# Lab Notebook: Nanobody Candidates Against an Amidase from Haloechinothrix

The target is an amidase from Haloechinothrix, possibly one domain of it.

Target sequence: MSTLSELTCLVLGRPGPHASEEQLAGYFEKVATVHNRLAKEARTVTERETELALAGRIRDRAARLSASAMPVVASH

Starting nanobody sequence: EVQLVESGGGLVQAGESLRLSCAASGSVENIYLMGWYRQPPGKQREGVAAILPDDDANYAESVKGRFAISKANAKNTVYLQMNSLRPEDTAVYYCKVITRSGSYWGQGTQVTVSS

Structure prediction before any mutation:
Amino acid sequence: MSTLSELTCLVLGRPGPHASEEQLAGYFEKVATVHNRLAKEARTVTERETELALAGRIRDRAARLSASAMPVVASH
Amino acid sequence: EVQLVESGGGLVQAGESLRLSCAASGSVENIYLMGWYRQPPGKQREGVAAILPDDDANYAESVKGRFAISKANAKNTVYLQMNSLRPEDTAVYYCKVITRSGSYWGQGTQVTVSS
């Protein structure tokens, strides 16, 4: 499966509106990883930096969700 | 691309303290989160504490008031000060670091708290 096809599959499988913050953080980490791979496949410096910037913004969001999930994660 | 080196685990008595350290090296540009998770025996890994770039710290309810997370930005190192330890704090503790390039986990360090 190509990297772009993987991204399409992830977007189509986005967690629903009732997903926990931890589930959503995991989703965004997966999406960011695909953008990191697109950066590695990039043919120009500009394209590479664009994909790295996207990956970074998505990982920043995942980090904030992971941090806010800390008080809730301990059930079970 | 990022390497994490954990230290500070061990065997202690209930009521004692431990301090965990995790040093990140390699491509550590743009750290978005440094945090600690733990996996108690026979249970799922759970969040313990995380610190964001603006020094905002978040804690699991079960450790609030007893544990303190901090970081040394110049060393790309995160610490977990664990006070008033209880047997239920027994777990393998993992550090996690999120950077622009990925999410990285340490190897884990055992903390055992005997009664």
């Amino acid at each position: 499966m190509s990297t772009l096809s993987e991204l399409t599959c992830l977007v189509l499988g986005r967690p629903g509106p009732h997903a926990s913050e931890e589930q959503l953080a995991g989703y965004f980490e997966k999406v960011a990883t695909v953008h990191n791979r697109l950066a590695k496949e990039a043919r120009t410096v500009t394209e590479r930096e664009t994909e790295l910037a996207l990956a970074g913004r998505i990982r920043d969001r995942a980090a904030r969700l992971s941090a806010s999930a800390m008080p809730v994660v301990a059930s079970h | 691309e990022v390497q994490l080196v954990e230290s500070g685990g061990g065997l202690v008595q209930a009521g004692e303290s431990l301090r965990l350290s995790c040093a990140a090296s390699g491509s550590v540009e743009n750290i978005y989160l440094m945090g600690w998770y733990r996996q108690p025996p026979g249970k799922q890994r759970e969040g313990v504490a995380a610190i964001l770039p603006d020094d905002d710290a978040n804690y699991a309810e079960s450790v609030k008031g007893r544990f303190a997370i901090s970081k040394a930005n110049a060393k790309n190192t995160v610490y977990l000060q664990m006070n008033s330890l209880r047997p239920e704090d027994t777990a393998v503790y993992y550090c996690k670091v999120i950077t622009r390039s990925g999410s990285y986990w340490g190897q884990g360090t055992q903390v055992t708290v005997s009664s």

Every structure here is predicted, and every effect is inferred by comparing the model's interface scores; nothing is measured. Numbering runs sequentially along each chain.

## N58R/S101N/S103N

The first candidate changes CDR2 at N58 and CDR3 at S101 and S103. Together the mutations are expected to enhance affinity, and the candidate becomes the current lead. N58 packs against the target's A67 and M70; R58 keeps both and adds V73, plausibly because its side chain is longer. N101 gains a backbone H-bond to the target's R59, which S101 only brushes. S103 H-bonds to the target's E29 and R59; N103 keeps the bond to R59 but merely packs against E29. Nearby, the binder's Y59 gains contacts with V72 and A74. The three mutations arrive together, so none can claim the gain.

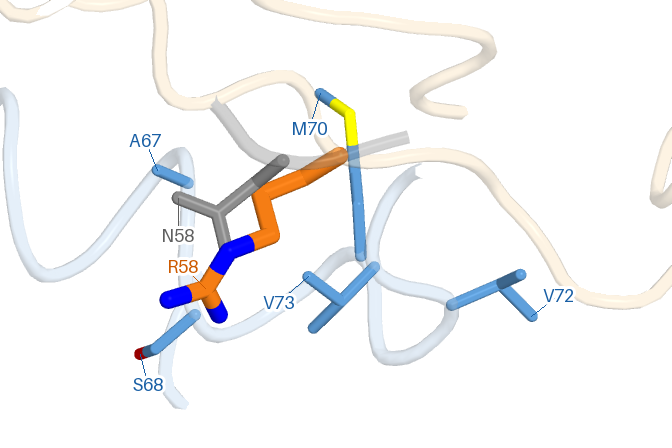
Close-up of N58R, with the old side chain in gray, the new one in orange and the target's A67, S68, M70, V72 and V73 in blue. These views use one predicted model apiece and draw its polar contacts as dashes; the description keeps to bonds found in a majority of the models.

## Y32N/N101T

This candidate pairs Y32N in CDR1 with N101T in CDR3. The modelled interaction gets far weaker, and the current lead stays. Y32 lays its ring against the target's R59 and D60, whereas N32 only grazes them and A63. T101 loses the backbone H-bond to the target's R59 that N101 makes. Asparagine is small and has no aromatic ring, which may explain part of the loss, but the pair does not separate the two effects.

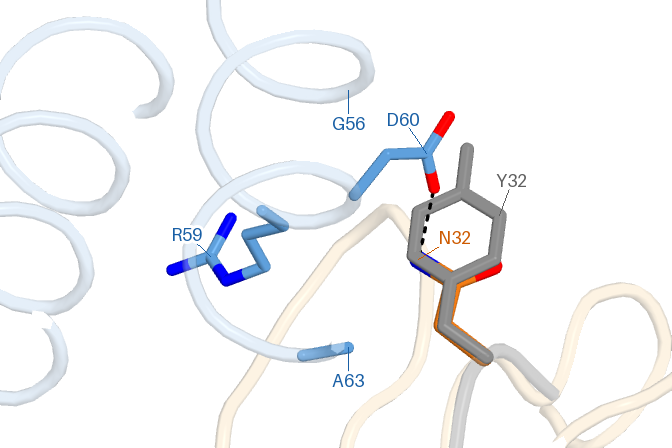
Close-up of Y32N with the target's G56, R59, D60 and A63.

## N103S

One mutation in CDR3 returns position 103 to the starting serine. It outperforms the current lead in silico and replaces it, leaving N58R and S101N in place. N103 packs on the target's E29 and H-bonds to R59; S103 gives up R59 and H-bonds to E29 instead. The smaller hydroxyl side chain possibly suits the space beside E29 better. Since this is a single change, the predicted gain belongs to it.

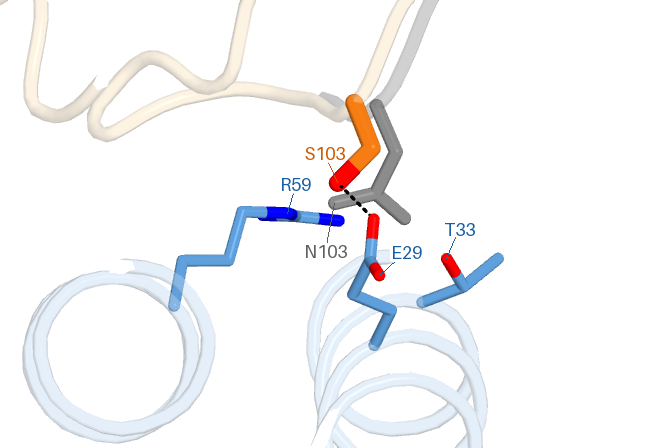
Close-up of N103S with the target's E29, T33 and R59.

## D56S/Y59F/T99R

Two CDR2 mutations, D56S and Y59F, join T99R in CDR3. The calculation sees about the same affinity, so the current lead is kept. F59 retains the backbone-to-backbone H-bond with the target's V72 and the packing on V72 and A74, which suggests that the tyrosine hydroxyl matters little here. Positions 56 and 99 touch the target only lightly before and after. The side chain of the binder's R58 gains H-bonds to the backbone of A67 and M70, yet no overall benefit shows.

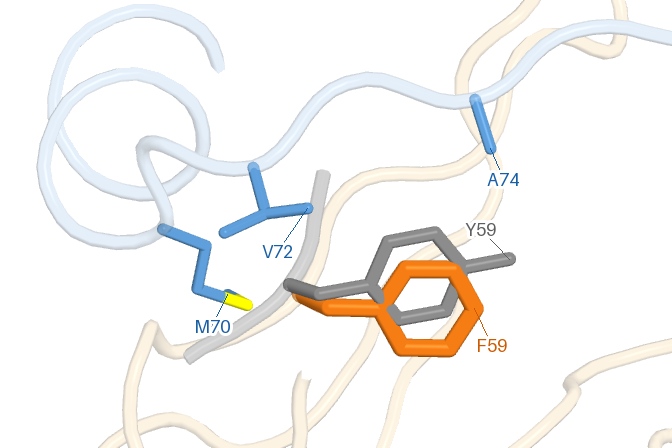
Close-up of Y59F with the target's M70, V72 and A74.

## L33V

This candidate trims one CDR1 side chain, L33, to valine. It is strongly disfavored by the calculation, and the current lead stands. L33 packs on the target's A63. For V33 the model finds no dependable placement, so no new contacts can be read. Valine is shorter and may fill the space beside A63 less well, a small change in size with a large predicted cost.

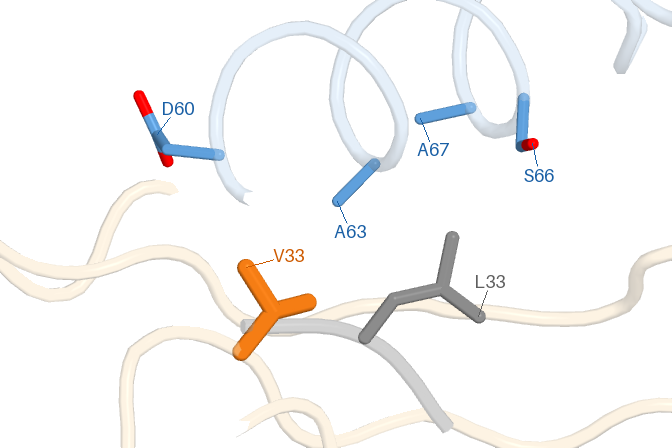
Close-up of L33V with the target's D60, A63, S66 and A67.

## L52K/D55E

Both mutations sit in CDR2. The pair is expected to enhance affinity and becomes the current lead. L52 packs only on the target's A67. K52 still does, and adds a salt bridge with D60 and packing on R64, although its positive charge also lies close to that arginine's. The attraction to D60 plausibly outweighs this repulsion. Position 55 moves from a light touch on H76 to one on R64. Elsewhere, L33 gains A67 and D56 gains V73 and A74, while the binder's Y59 stops packing on V72. K52 shows the clearer new contacts, but the pair is never split.

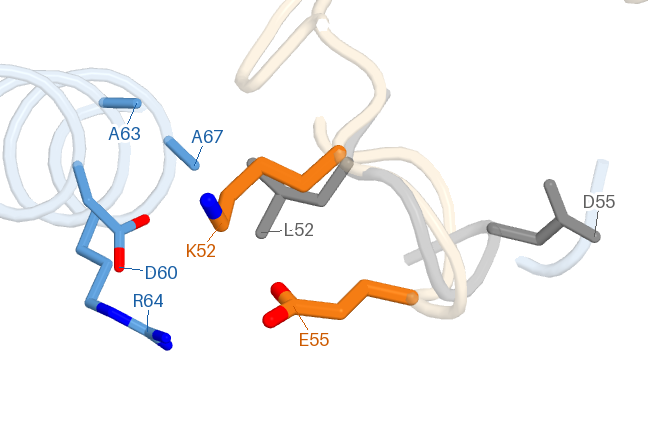
Close-up of L52K and D55E with the target's D60, A63, R64 and A67.

## N101Q/G102P/S103N

Three neighboring CDR3 positions change at once. The candidate underperforms by a wide margin in silico, so the current lead carries on. Before the change, N101 makes a backbone H-bond to the target's R59, G102 lies lightly against the same residue, and S103 H-bonds to and packs on E29. The model cannot settle the variant at the interface, so the fate of these contacts is unknown. Proline is rigid and could disturb the loop, though the blame cannot be assigned.

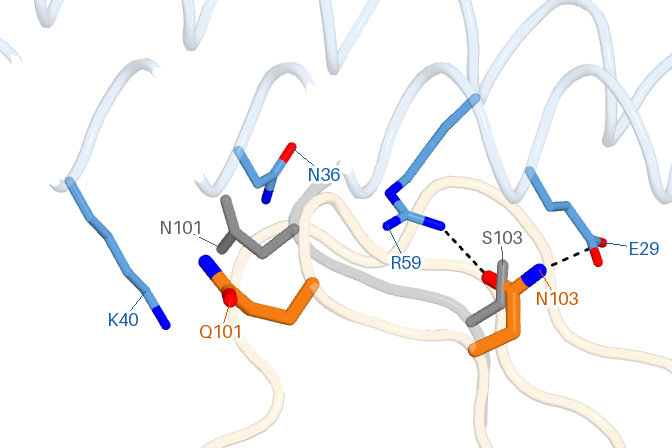
Close-up of S103N and N101Q with the target's E29, N36, K40 and R59.

## T99W

A single CDR3 mutation puts tryptophan where T99 lightly touches the target's R59. Predicted affinity drops sharply, and the current lead is unchanged. No trustworthy arrangement emerges for W99, and the old contacts alone do not explain so large a loss. Arginine at this position was tolerated in a group, so length is not an obvious problem; the broad, rigid ring system may be harder to accommodate.

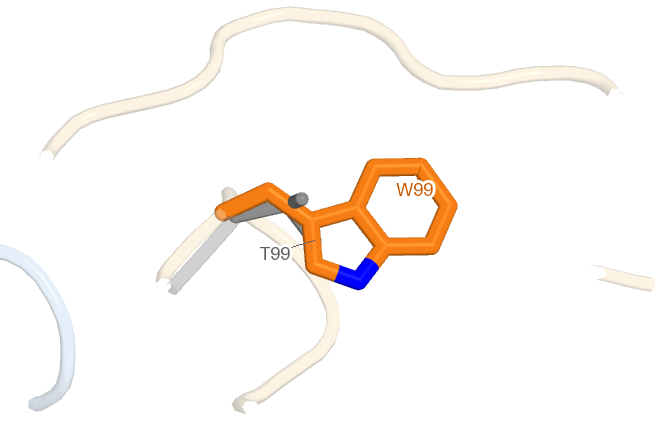
The T99W variant laid onto the earlier design's pose, with no target residue close enough to be drawn.

## D56P/Y59V

Here two CDR2 residues change, D56 to proline and Y59 to valine. The modelled interaction gets weaker, and the current lead remains. D56 packs on the target's V73, A74 and S75; P56 packs only on V72. The binder's Y59 packs on A74 and pairs backbone to backbone with V72, while V59 packs on V73 and pairs with P71. A57's backbone H-bond also moves, from A74 to V73. Valine lacks the tyrosine's ring and reach, which may contribute, but the proline is an equal suspect.

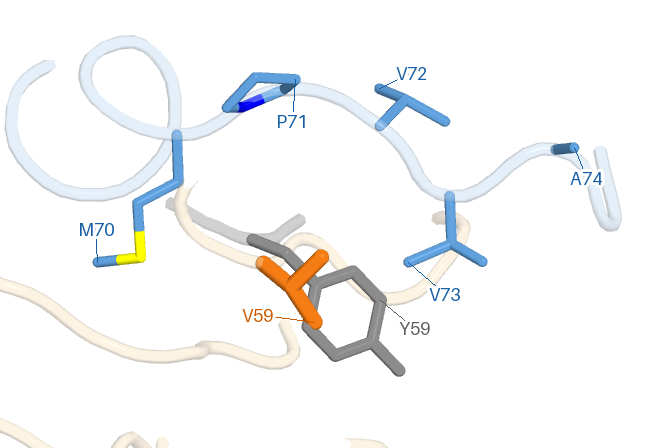
Close-up of Y59V with the target's M70, P71, V72, V73 and A74.

## Y32R

This time the CDR1 tyrosine is replaced alone. The change is expected to reduce affinity greatly, and the current lead stays put. Y32 packs on the target's R59 and D60. R32 forms a salt bridge with D60, and the binder's R100 forms another, yet L33 no longer packs on A63 and R100 loses its backbone H-bond to the target's R59. The new charge pairs apparently do not repay the loss of the aromatic ring and these neighboring contacts.

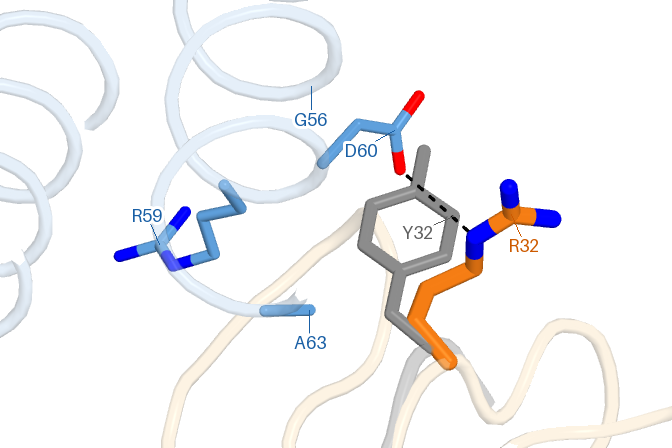
Close-up of Y32R with the target's G56, R59, D60 and A63.

## A50I/R58S

Two CDR2 positions change: A50 gains bulk and R58 loses it. The candidate is disfavored by the calculation, and the current lead holds. A50 packs on the target's M70, and I50 widens this to S66, A67 and M70. R58 packs on A67, M70 and V73, with a side-chain H-bond to the backbone of M70; S58 only skims this surface. L33 also loses A67. Serine is probably too short to replace arginine's contacts, and the extra packing at 50 does not make up for it.

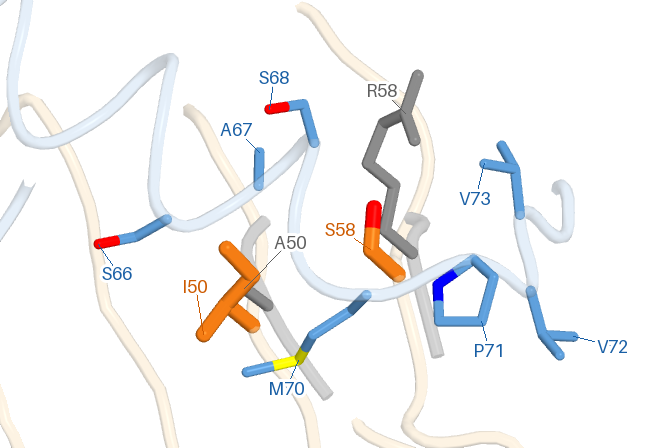
Close-up of R58S and A50I with the target's S66, A67, S68, M70, P71, V72 and V73.

## Y32N/I51T/R58L

One CDR1 mutation, Y32N, is combined with I51T and R58L in CDR2. In silico the result falls far behind the current lead, which is retained. Y32 packs on the target's R59 and D60, R58 packs on A67, M70 and V73 and H-bonds to the backbone of M70, and I51 has no lasting contact. The variant's position is too uncertain to reveal new ones. Losing the aromatic ring at 32 is a plausible factor, as is losing arginine's polar group at 58, but the data do not divide the cost.

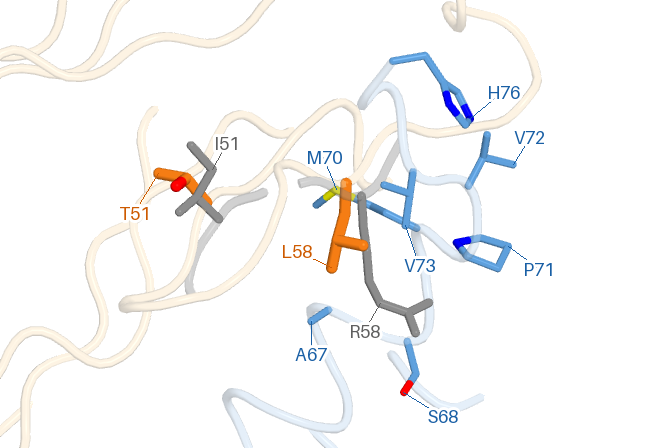
Close-up of R58L and I51T with the target's A67, S68, M70, P71, V72, V73 and H76.

## A57V/I98R/G102Q

This candidate alters A57 in CDR2 along with I98 and G102 in CDR3. A much weaker interaction is predicted, and the current lead is kept. A57 makes a backbone-to-backbone H-bond with the target's A74, I98 packs on R59 and A63, and G102 lightly touches R59. The model offers no firm picture of the variant. An arginine at 98 would replace a greasy side chain with a positive charge near the target's own R59, a likely though unproven source of trouble.

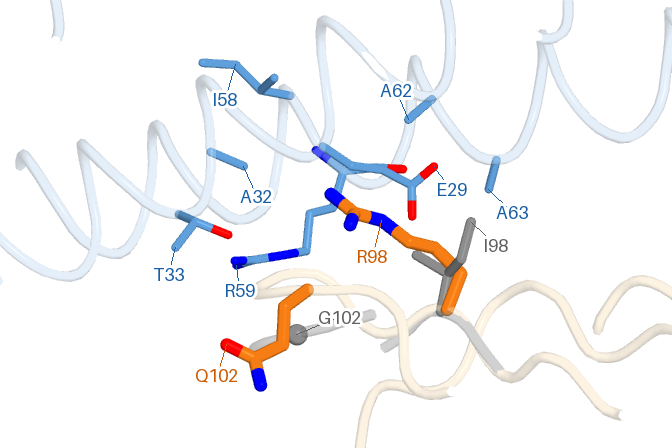
The I98R and G102Q variant laid onto the earlier design's pose, with the target's E29, A32, T33, I58, R59, A62 and A63.

## S103D

A lone CDR3 mutation swaps serine for aspartate. The calculation disfavors it heavily, leaving the current lead in place. S103 H-bonds to the target's E29 and packs on it. How D103 would sit is unresolved, but aspartate brings a negative charge toward the negative E29, and repulsion is the simplest inference.

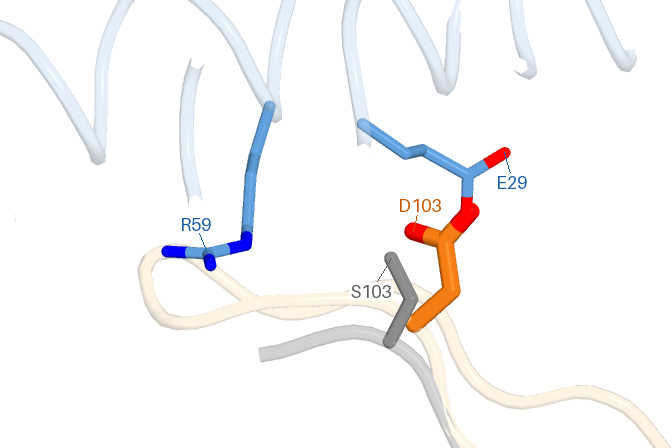
The S103D variant laid onto the earlier design's pose, with the target's E29 and R59.

## Y32M/D56G/S103D

Three loops change together: Y32M in CDR1, D56G in CDR2 and S103D in CDR3. The candidate is predicted to bind far more weakly, and the current lead continues. Y32 packs on the target's R59 and D60, D56 on V73, A74 and S75, and S103 both packs on and H-bonds to E29. None of the replacements can be placed with certainty. S103D alone already carries a large predicted penalty, so this result says little about methionine or glycine.

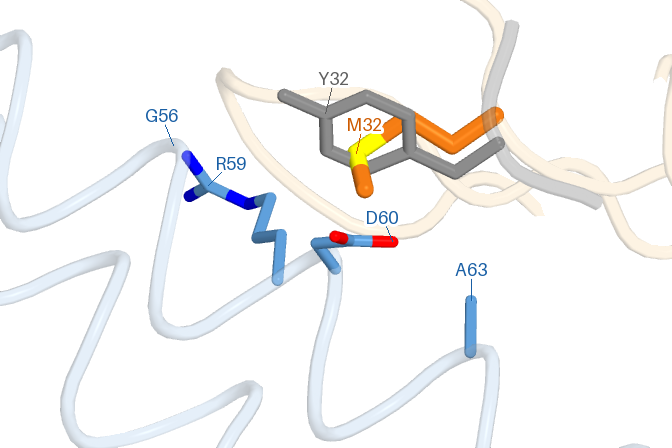
The Y32M variant laid onto the earlier design's pose, with the target's G56, R59, D60 and A63.

## I51V/Y59R/N101Q

I51V and Y59R in CDR2 are joined by N101Q in CDR3. The group underperforms in silico, and the current lead survives. The whole binder shifts on the target. Its Y59, which packs on A74 and pairs through its backbone with V72, becomes an arginine packing on H76. D56 loses V73 and A74, and A57 loses its backbone H-bond with A74, while A50 gains one with V72. Q101 keeps the backbone H-bond to the target's R59. Swapping an aromatic ring for a charged chain at 59 may drive the shift, but this is not isolated.

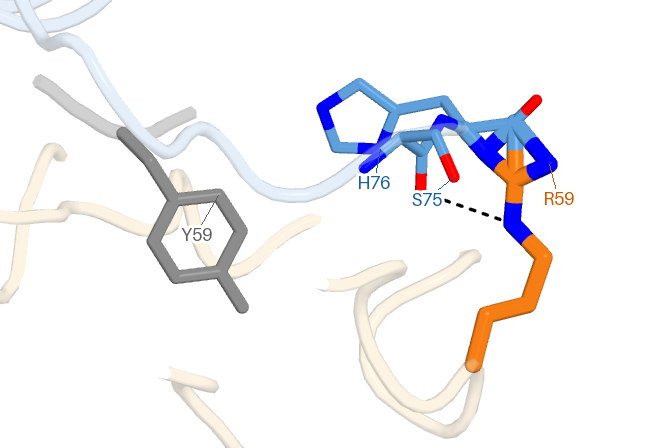
Close-up of Y59R, with the old binder laid onto the new pose and the target's S75 and H76.

## I51M

The CDR2 residue I51 becomes methionine, with nothing else altered. Predicted affinity is essentially unchanged, and the current lead is not replaced. Neither side chain has a steady contact with the target, which fits the flat result. L33 picks up packing on the target's S66, with no visible benefit.

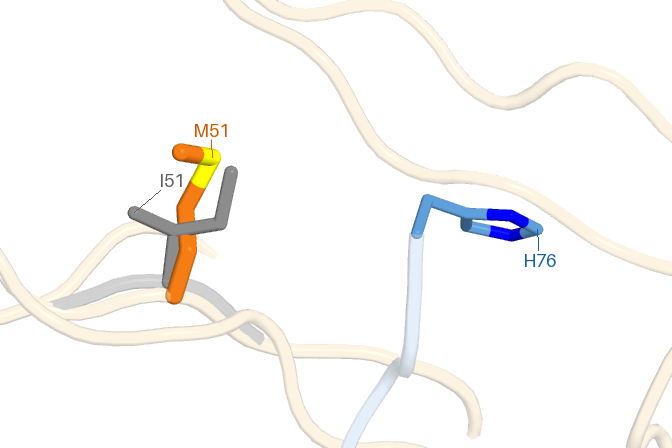
Close-up of I51M with the target's H76.

## The Overall Best

The best design is the lead set by L52K/D55E. It differs from the start by L52K, D55E, N58R and S101N, keeps the original S103, and has a far stronger predicted interaction than the starting nanobody.

Final sequence: EVQLVESGGGLVQAGESLRLSCAASGSVENIYLMGWYRQPPGKQREGVAAIKPDEDARYAESVKGRFAISKANAKNTVYLQMNSLRPEDTAVYYCKVITRNGSYWGQGTQVTVSS

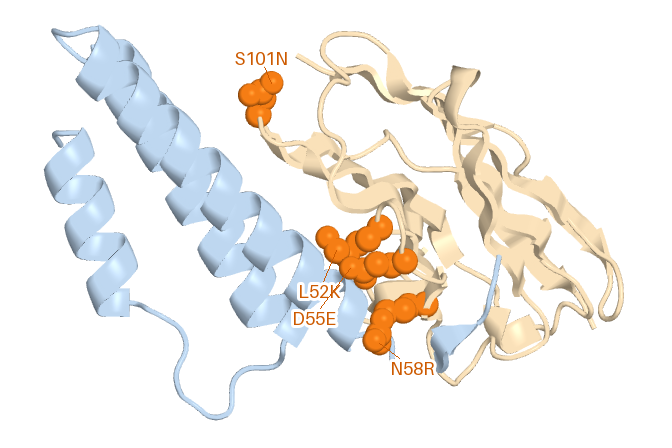
The whole final complex, with the target in pale blue, the binder in pale orange and the side chains that differ from the start as orange spheres.

## What This Target Wants from a Binder

The predictions favor an aromatic tyrosine at binder position 32, against the target's R59 and D60. Every candidate without it falls far behind, and Y32R shows this alone. Leucine at 33 is favored beside A63; even valine is heavily penalized. I98 packs on R59 and A63, but its importance is tested only within a group.

At 103, a small, uncharged serine beside E29 is preferred. Asparagine is modestly worse, and aspartate, with its like charge, far worse. K96 keeps a salt bridge with E29 and is never varied.

In CDR2, lysine at 52 is promising because it can reach D60, though its gain is shared with D55E. A long arginine at 58 suits the surface around A67, M70 and V73; serine and leucine appear only in weaker groups, so its share remains unsettled. At 59 an aromatic ring looks preferable: phenylalanine is tolerated in a group, while valine and arginine occur in weaker ones. Position 51 accepts methionine without apparent effect.

The predictions advise against adding negative charge near E29, trading the ring at 32 for a charge, or placing tryptophan at 99. They also suggest that a new contact is no guarantee of improvement: Y32R gains salt bridges and still loses heavily.